Designing a minibinder against Vibrio albus CheW

The binder covered a mixed surface on the chemotaxis protein CheW from Vibrio albus, made of strands, neighbouring loops and a short helix, with hydrophobic side chains lying among charged ones. Every structure here was computed, and every statement about binding rests on calculation rather than experiment.

Target sequence: MTDTRDPTAVSAAASVTQYLTFICSGERLAVEILDVKELLEMTNMTRVPMTPEFIRGVINLRGSVVPVVDLSARLTGKVCSLTKRSSIVLVEVTQDEHTQILGMLVDEVSEILEIDSNHIQPPPSFGAHIRTDFIRAMGNVNGEFIILLAIDKVLSVEELSSLEALAHQSSQPEYRPDQTPSVKQQEQL

Starting binder, 89 residues: PPPEEEEEEAEELYYRVKRLILRFRFLLIRADYRDPEEMEERFESALERLRELRREVEGYPGFRDLYERLEELIEAFEEKLREIEEELR

Modelled complex:
């Protein structure tokens, strides 16, 4: 029996990475928690005409325009079925020196957990419901496999910037954590 | 060795508070209202912790973004708590 309160073990545990897990099309996926900018309840979105079906729309977060991807549609080609648990996971996507925000509509946020780097494996080549180019790695937590999503493959920084440019400013309701939409945005109409 | 050590301590606090904000947001999104008395207790505890975090963050001028997120989260929990209390009347 090993002592889980070893000071050395605490230092090693401090190096493990925390992940936010969520469900998309029956698969459990995860992103690193430090890449997560925000978690939002499903809310009204402004549709952007002439975009691919997997672009659900855009939202206004504190004055910033954020594109939202239907992650099920992007990963599998099948649009999600909205539920009471549908959520938007906002992540930061970095390419070189540029960082942009991507919203991902998911079926449900599940939990926050730690994954030891020793339990992370390269992507498998077996046919999952999700294309392997969206898989950065596989995590194994207590015998359960979790797909570590390659967020930079969902939309590139260039694609995010293009969508933000198409969606123009302040005509959208500003997101409020406990309300949709805010009275402030409606007053401007 | 104050400047480097102070900056490292502040950075650790920043990311710890950011992670806690996400955990509280997660609680709010995943709340199960089938036991409103239990949920009332959890939300009261969460508010107490969130207010402590807000005070802790207030001492760091560079943490304004976290302070604003904490205020939004406190408002959201307060609103949900009021809704739960109305159901219990």
């Amino acid at each position: 029996m090993t002592d889980t309160r070893d000071p050395t073990a605490v230092s090693a545990a401090a190096s493990v990475t925390q992940y936010l897990t969520f469900i998309c099309s029956g698969e459990r996926l995860a992103v690193e928690i430090l890449d997560v900018k925000e978690l939002l309840e499903m809310t009204n979105m402004t549709r952007v005409p002439m975009t691919p079906e997997f672009i659900r729309g855009v939202i206004n977060l504190r004055g910033s325009v954020v594109p939202v991807v239907d992650l099920s549609a992007r990963l599998t080609g099948k649009v999600c079925s909205l539920t009471k648990r549908s959520s938007i996971v906002l992540v930061e996507v970095t390419q070189d020196e540029h960082t942009q925000i991507l919203g991902m509509l998911v079926d449900e946020v599940s939990e926050i957990l730690e994954i030891d780097s020793n339990h992370i494996q390269p992507p498998p080549s077996f046919g999952a419901h999700i294309r392997t180019d969206f898989i950065r790695a596989m995590g194994n937590v207590n015998g359960e496999f979790i797909i570590l999503l390659a967020i930079d493959k969902v939309l590139s920084v260039e694609e995010l910037s293009s969508l933000e440019a198409l969606a123009h400013q302040s005509s959208q309701p500003e997101y409020r954590p406990d309300q949709t939409p805010s009275v402030k945005q409606q007053e401007q109409l | 060795p104050p400047p480097e050590e102070e900056e490292e301590e502040a950075e650790e606090l920043y990311y710890r508070v950011k992670r806690l904000i996400l955990r509280f947001r997660f609680l709010l999104i995943r709340a199960d209202y089938r036991d409103p008395e239990e949920m009332e207790e959890r939300f009261e505890s969460a508010l107490e912790r969130l207010r402590e975090l807000r005070r802790e963050v207030e001492g760091y001028p560079g943490f304004r973004d976290l302070y604003e997120r904490l205020e939004e989260l406190i408002e959201a929990f307060e609103e949900k708590l009021r809704e739960i209390e109305e159901e219990l009347r």

Binder helix 1 made most of the starting contacts, running from target Leu34 to the strand around target Val109. Helix 3 reached target Lys37, Glu38 and Arg62. All edits were to the binder, each trial building on the current lead.

Trial 1. R23K/A31M changed helix 1, where Arg23 rested against target Ile112 and Ala31 had no lasting contact. The design came out level in the prediction, and the start remained the current lead. Lys23 still touched Ile112, probably because both side chains offer a long hydrocarbon stem, while Met31 found no partner.

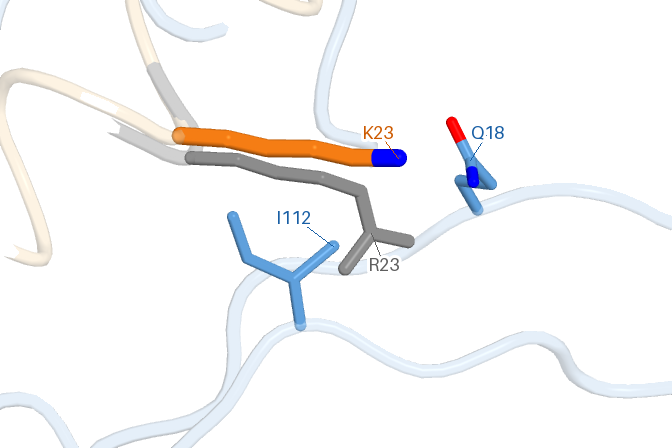
R23K near target Gln18 and Ile112, with the old side chain gray, the new one orange and target residues blue. Each close-up shows one of several predicted models, with close polar atoms joined by dashes; the description keeps to bonds found in a majority of the models.

Trial 2. I29Q/R69V/A76V replaced Ile29, which lay on target Leu39, Leu40 and Glu41, and Arg69, which bonded to the target's Lys37 backbone and Glu38 side chain. Ala76 had no steady partner. By the model, the variant was far less likely to bind, and it could not be placed reliably. Putting a polar amide against leucines may have contributed, but no edit was isolated.

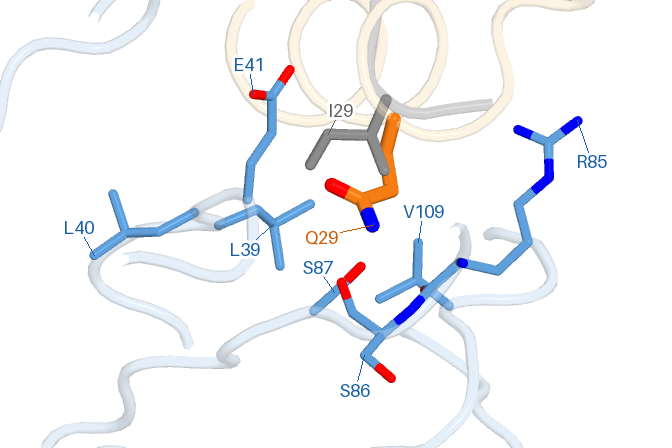
I29Q laid onto the earlier pose, near target Leu39, Leu40 and Glu41.

Trial 3. Y15M/R30F altered both ends of the helix 1 contact. Tyr15 touched target Leu34, while Arg30 paired with target Glu108 and hydrogen-bonded to the backbone of target Val109 and Ser110. The pair fell far behind in the prediction, with no dependable pose. Phenylalanine cannot donate those bonds, though losing the tyrosine ring may also have mattered.

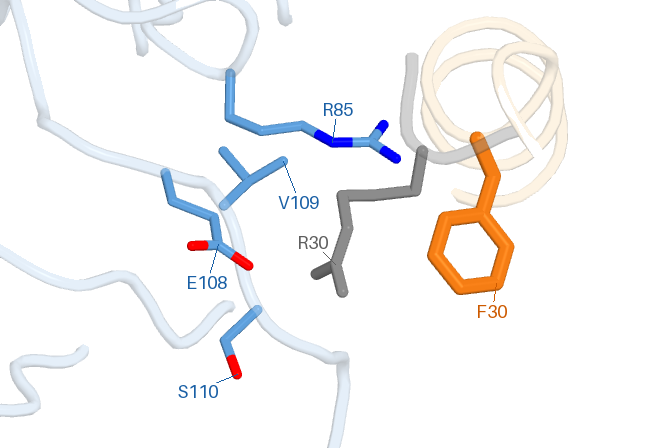
R30F laid onto the earlier pose, near target Glu108, Val109 and Ser110.

Trial 4. K18R/Y33D replaced Lys18, which hydrogen-bonded to the backbone of target Leu34, and Tyr33, which had no stable contact. This design came out ahead in the prediction and became the current lead. Arg18 kept that bond, added one to the target's Val36 backbone, lay against target Lys37 and formed a salt bridge with target Glu92. Asp33 paired with target Arg85. Both new residues complemented a target charge, so either could have helped.

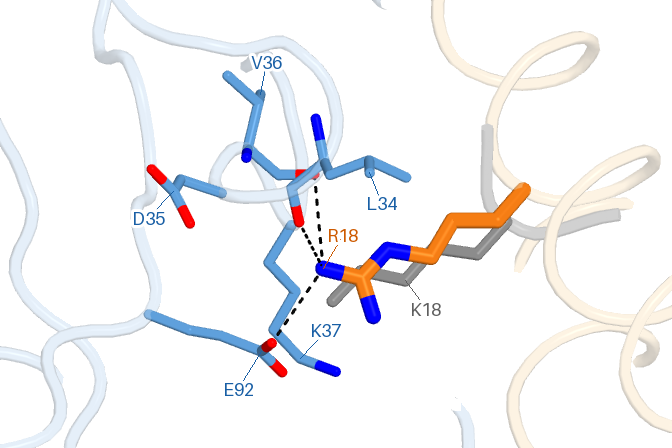
K18R beside target Leu34, Val36, Lys37 and Glu92.

Trial 5. R25Y put a ring in place of Arg25, which leaned on target Leu39. The model rated the variant less likely to bind. Tyr25 touched target Glu38 and Leu39, but the pose shifted and binder Arg69 lost its bonds to target Lys37 and Glu38. The added packing apparently did not repay that loss.

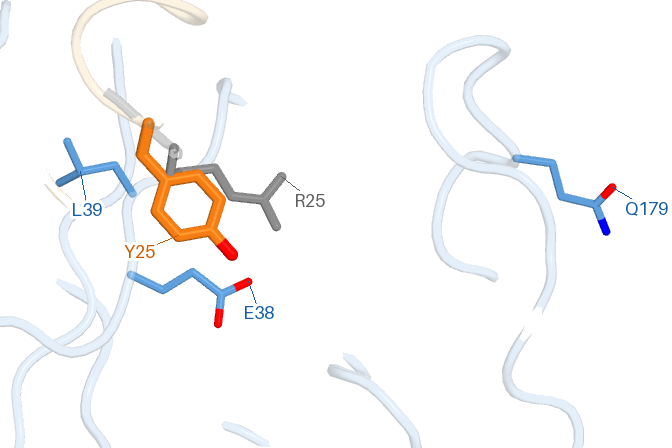
R25Y beside target Glu38 and Leu39.

Trial 6. F26Y/R69G/E83R changed Phe26, which covered target Val109 through Ile112, along with Arg69, the partner of target Glu38, and Glu83, which had no steady contact. The prediction put it far behind and gave no trustworthy pose. A hydroxyl might fit poorly against that strand, and glycine both removes a side chain and tends to weaken a helix.

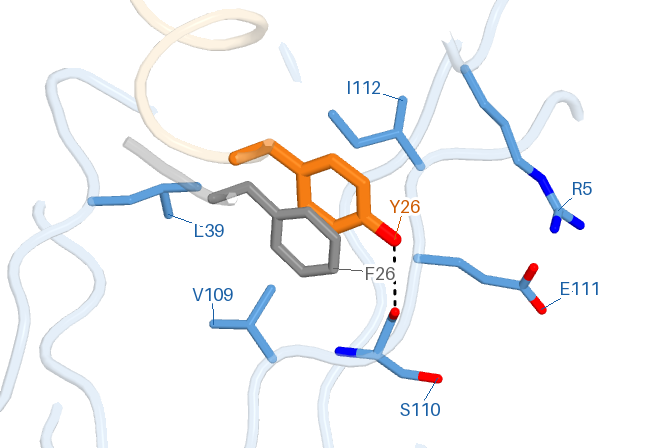
F26Y near target Leu39 and Val109 through Ile112.

Trial 7. I29K/R69K placed lysines where Ile29 met target Leu39 and Arg69 met target Lys37, Glu38 and Arg62. Binding was far less likely by the model, which found no convincing placement. Position 69 kept its charge, so the new charge against Leu39 was the more obvious suspect, though it was not tested alone.

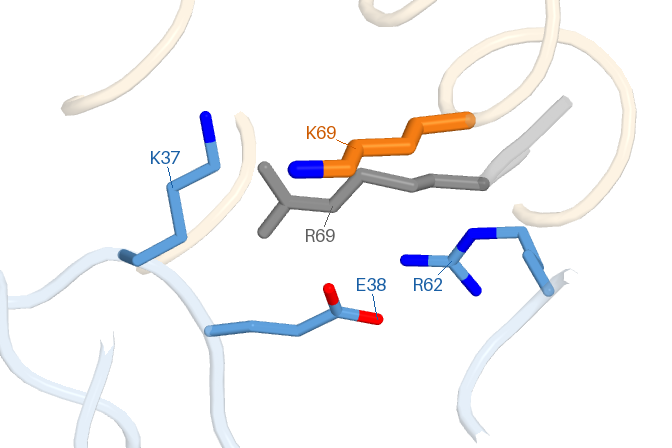
R69K near target Lys37, Glu38 and Arg62.

Trial 8. R30N/R69I removed two arginines: Arg30 bonded to the target's Val109 and Ser110 backbone, and Arg69 to target Lys37 and Glu38. The result was about even in the prediction, so the current lead stayed. Asn30 held no steady contact, while Ile69 packed against target Glu38 and Arg62. Neither arginine seemed essential, perhaps because each had also sat near a positive target residue, Arg85 for one and Lys37 and Arg62 for the other.

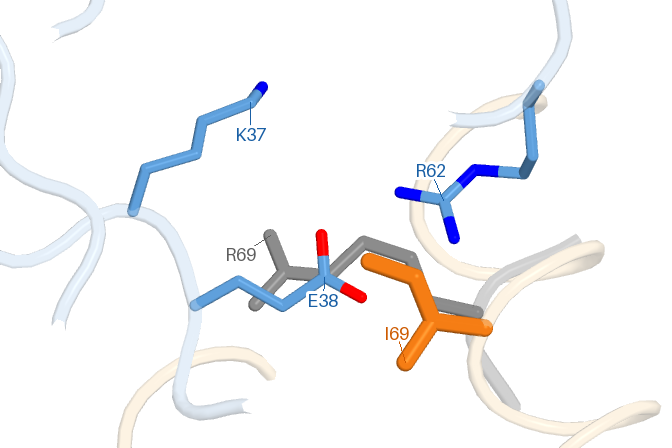
R69I beside target Lys37, Glu38 and Arg62.

Trial 9. L22I reshaped the side chain lying on target Ile33, Val36 and Glu38. By the model it was more likely to bind, and it took over as the current lead. Ile22 kept those contacts and reached target Leu39, while the shifted pose let binder Arg25 pair with target Glu38. Branching nearer the backbone may have suited this hydrophobic patch better.

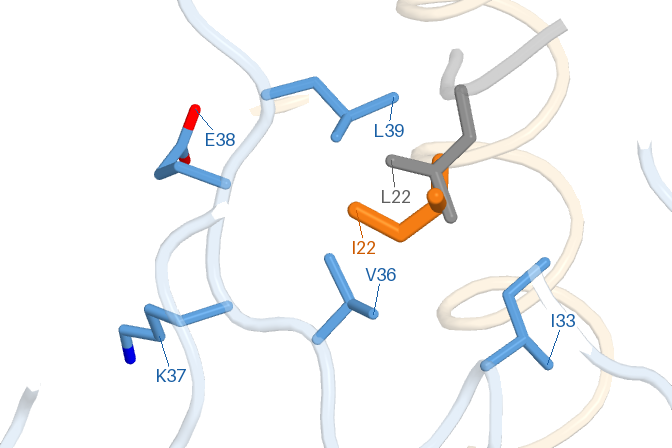
L22I among target Ile33, Val36, Glu38 and Leu39.

Trial 10. Y15W/R18W put tryptophans in place of Tyr15, on target Leu34, and Arg18, which bonded to the target's Leu34 backbone and Glu92. The design came out far behind in the prediction. Trp15 had no stable contact. Trp18 bonded to the target's Val36 backbone and touched target Lys37, but could not form the salt bridge. The larger rings apparently gave up more than they gained.

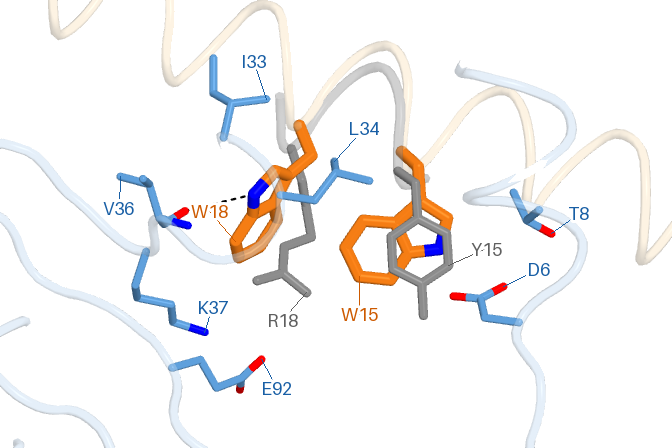
Y15W/R18W near target Leu34, Val36, Lys37 and Glu92.

Trial 11. F26H/R30Q changed the two residues facing the target's Val109 to Ile112 stretch, where Phe26 packed and Arg30 bonded to the backbone. The model judged it far less likely to bind and left its pose uncertain. Histidine may have been too polar for the packing role, though a cost from the glutamine could not be excluded.

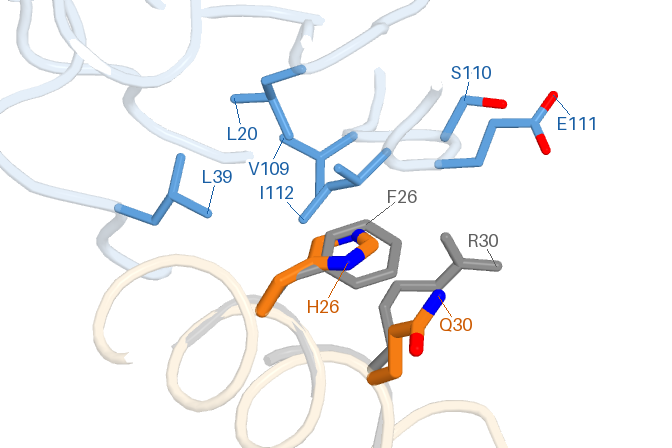
F26H/R30Q laid onto the earlier pose, near target Val109 through Ile112.

Trial 12. F26I/R30N/K80R changed the same two residues on that target stretch, plus Lys80 in helix 3, which had no regular partner. The prediction placed it ahead, and all three edits passed into the current lead. Ile26 packed against target Leu39 and Glu111, Asn30 bonded to the target's Val109 backbone, and Arg80 stayed free. Binder Ile22 also reached target Ile112. Smaller side chains may have seated the helix better, although no single edit could be credited.

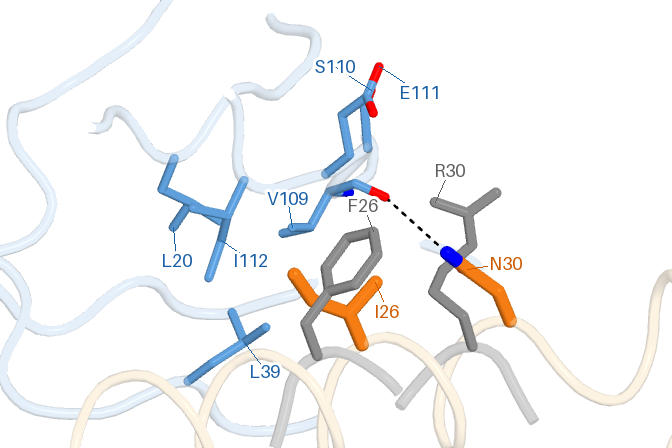
F26I/R30N beside target Leu39, Val109 and Glu111.

Trial 13. I29L/L73W replaced Ile29, on target Leu39 and Glu41, and Leu73, a helix 3 residue without steady target contact. It finished far behind in the prediction. Leu29 only grazed target Glu41 and Ser87, and Trp73 found no partner. In the shifted pose, binder Arg69 lost its bond to target Lys37 and binder Glu72 its salt bridge with target Arg62. Either edit could have loosened the fit.

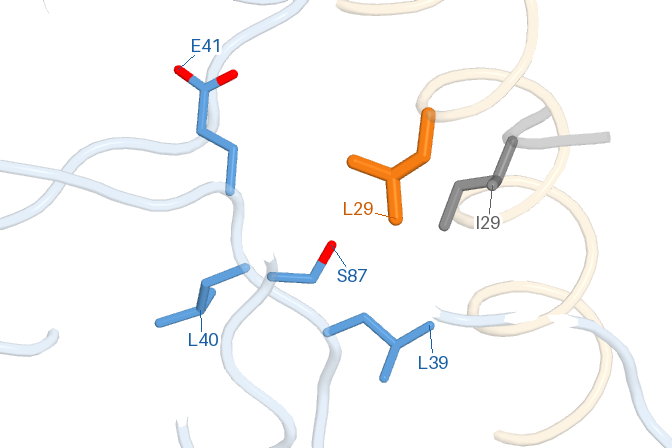
I29L near target Leu39, Glu41 and Ser87.

Trial 14. L73W alone enlarged Leu73, which had no lasting hold on the target. By the model, this was far less likely to bind. Trp73 made no steady contact either, yet binder Arg69 lost its Lys37 bond and binder Ile29 left target Glu41. The bulky ring may have disturbed packing between the binder's helices. It could account for the previous result, leaving I29L unresolved.

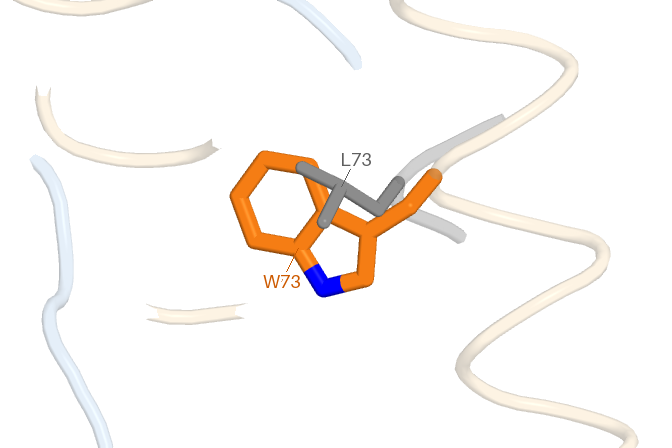
L73W, with no target residue close enough to be drawn.

Trial 15. D32E lengthened Asp32, a helix 1 residue that just brushed target Lys84. The prediction was essentially unchanged, and Asp32 was kept. Glu32 also only skimmed the lysine, suggesting that extra reach offered little at this edge.

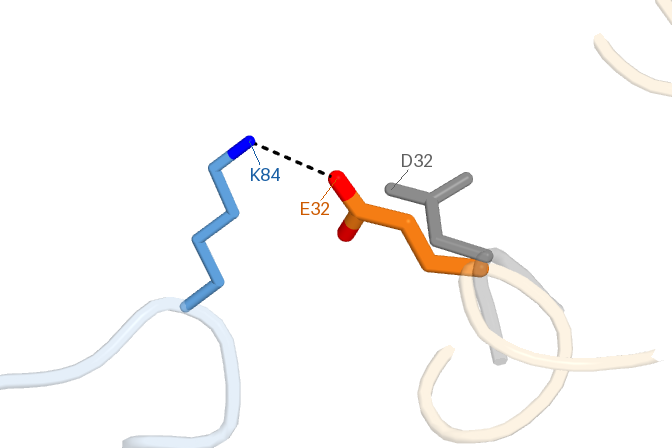
D32E near target Lys84.

Trial 16. R18E/R19I replaced Arg18, bonded to the target's Leu34 and Val36 backbone and to Glu92, and Arg19, which bonded to target Gln18 and touched target Ile33. The variant came out behind in the prediction. Glu18 hardly met the target, and Ile19 kept only the Ile33 contact. Neither side chain could donate the lost hydrogen bonds, and the charge reversal removed the Glu92 pairing, which together probably explained the drop.

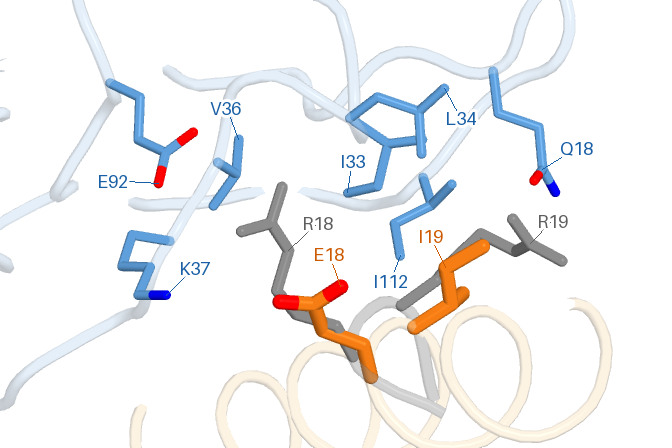
R18E/R19I near target Gln18, Ile33, Val36 and Glu92.

Trial 17. Y15F/R18W/N30D changed Tyr15 on target Leu34, Arg18 at target Glu92 and the nearby backbone, and Asn30 at the target's Val109 backbone. The model found binding far less likely and offered no reliable pose. Tryptophan again removed the positive charge at 18, and aspartate lacks asparagine's donor group, but their effects could not be separated.

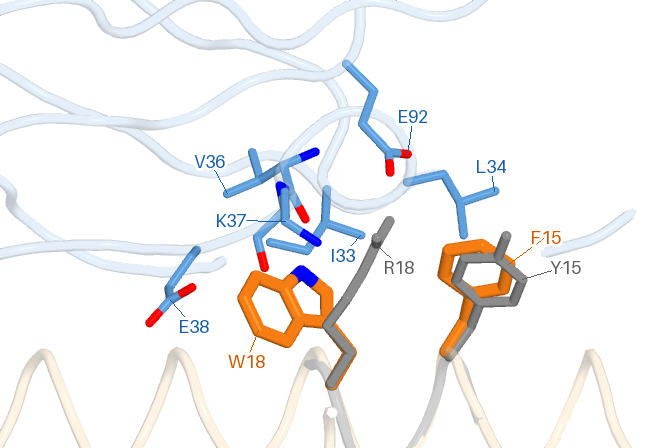
Y15F/R18W laid onto the earlier pose, near target Leu34, Lys37 and Glu92.

Trial 18. E48K/L73W changed Glu48 in helix 2 and Leu73 in helix 3, neither in steady contact with the target. The design landed far behind in the prediction. Neither new residue gained a stable partner, while the pose moved, pulling binder Tyr15 off target Leu34 and binder Ile29 off target Leu39 and Glu41. Trp73 was the likely cause, given its effect alone.

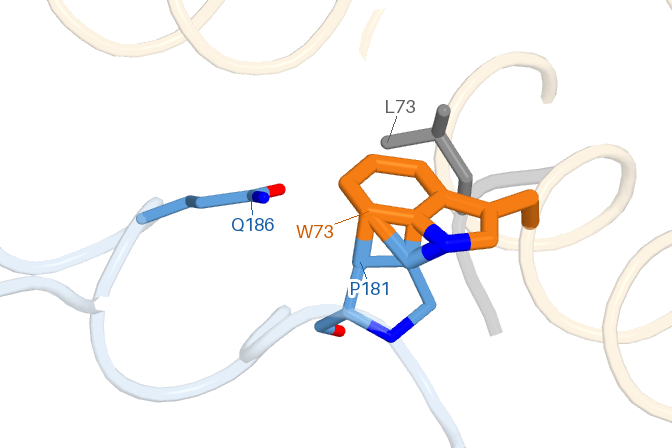
L73W near target Pro181 and Gln186.

The best design came from trial 12 and carried K18R/L22I/F26I/R30N/Y33D/K80R. It came out far ahead of the start in the prediction, with a confidently modelled interface.

Final sequence: PPPEEEEEEAEELYYRVRRLIIRFRILLINADDRDPEEMEERFESALERLRELRREVEGYPGFRDLYERLEELIEAFEERLREIEEELR

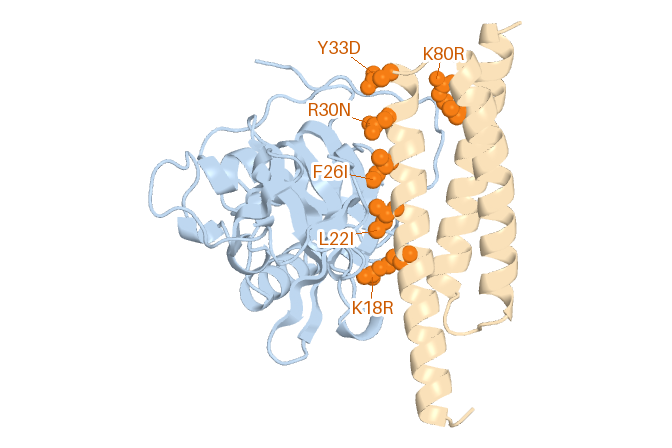
The final complex, with the target pale blue, the binder pale orange and side chains that differ from the start as orange spheres.

On this target, the predictions favor a helix with compact hydrophobic side chains at binder positions 22, 26 and 29, covering target Ile33, Val36, Leu39 and Ile112. Isoleucine served at all three, with the clearest evidence at 22. Around this core, they favor binder Tyr15 on target Leu34, Arg18 toward target Glu92 and the nearby backbone, Arg19 toward target Gln18, a hydrogen-bond donor at 30 and Asp33 opposite target Arg85, although these were changed only in combination. On helix 3, binder Arg69 and Glu72 paired with target Glu38 and Arg62, but isoleucine at 69 was tolerated alongside Asn30.

The predictions argue most directly against tyrosine at 25 and tryptophan at 73, the latter despite its lack of steady target contact. Designs with more polar residues at 26 or 29, or with tryptophan or glutamate at 18, also came out behind, always in the company of other edits.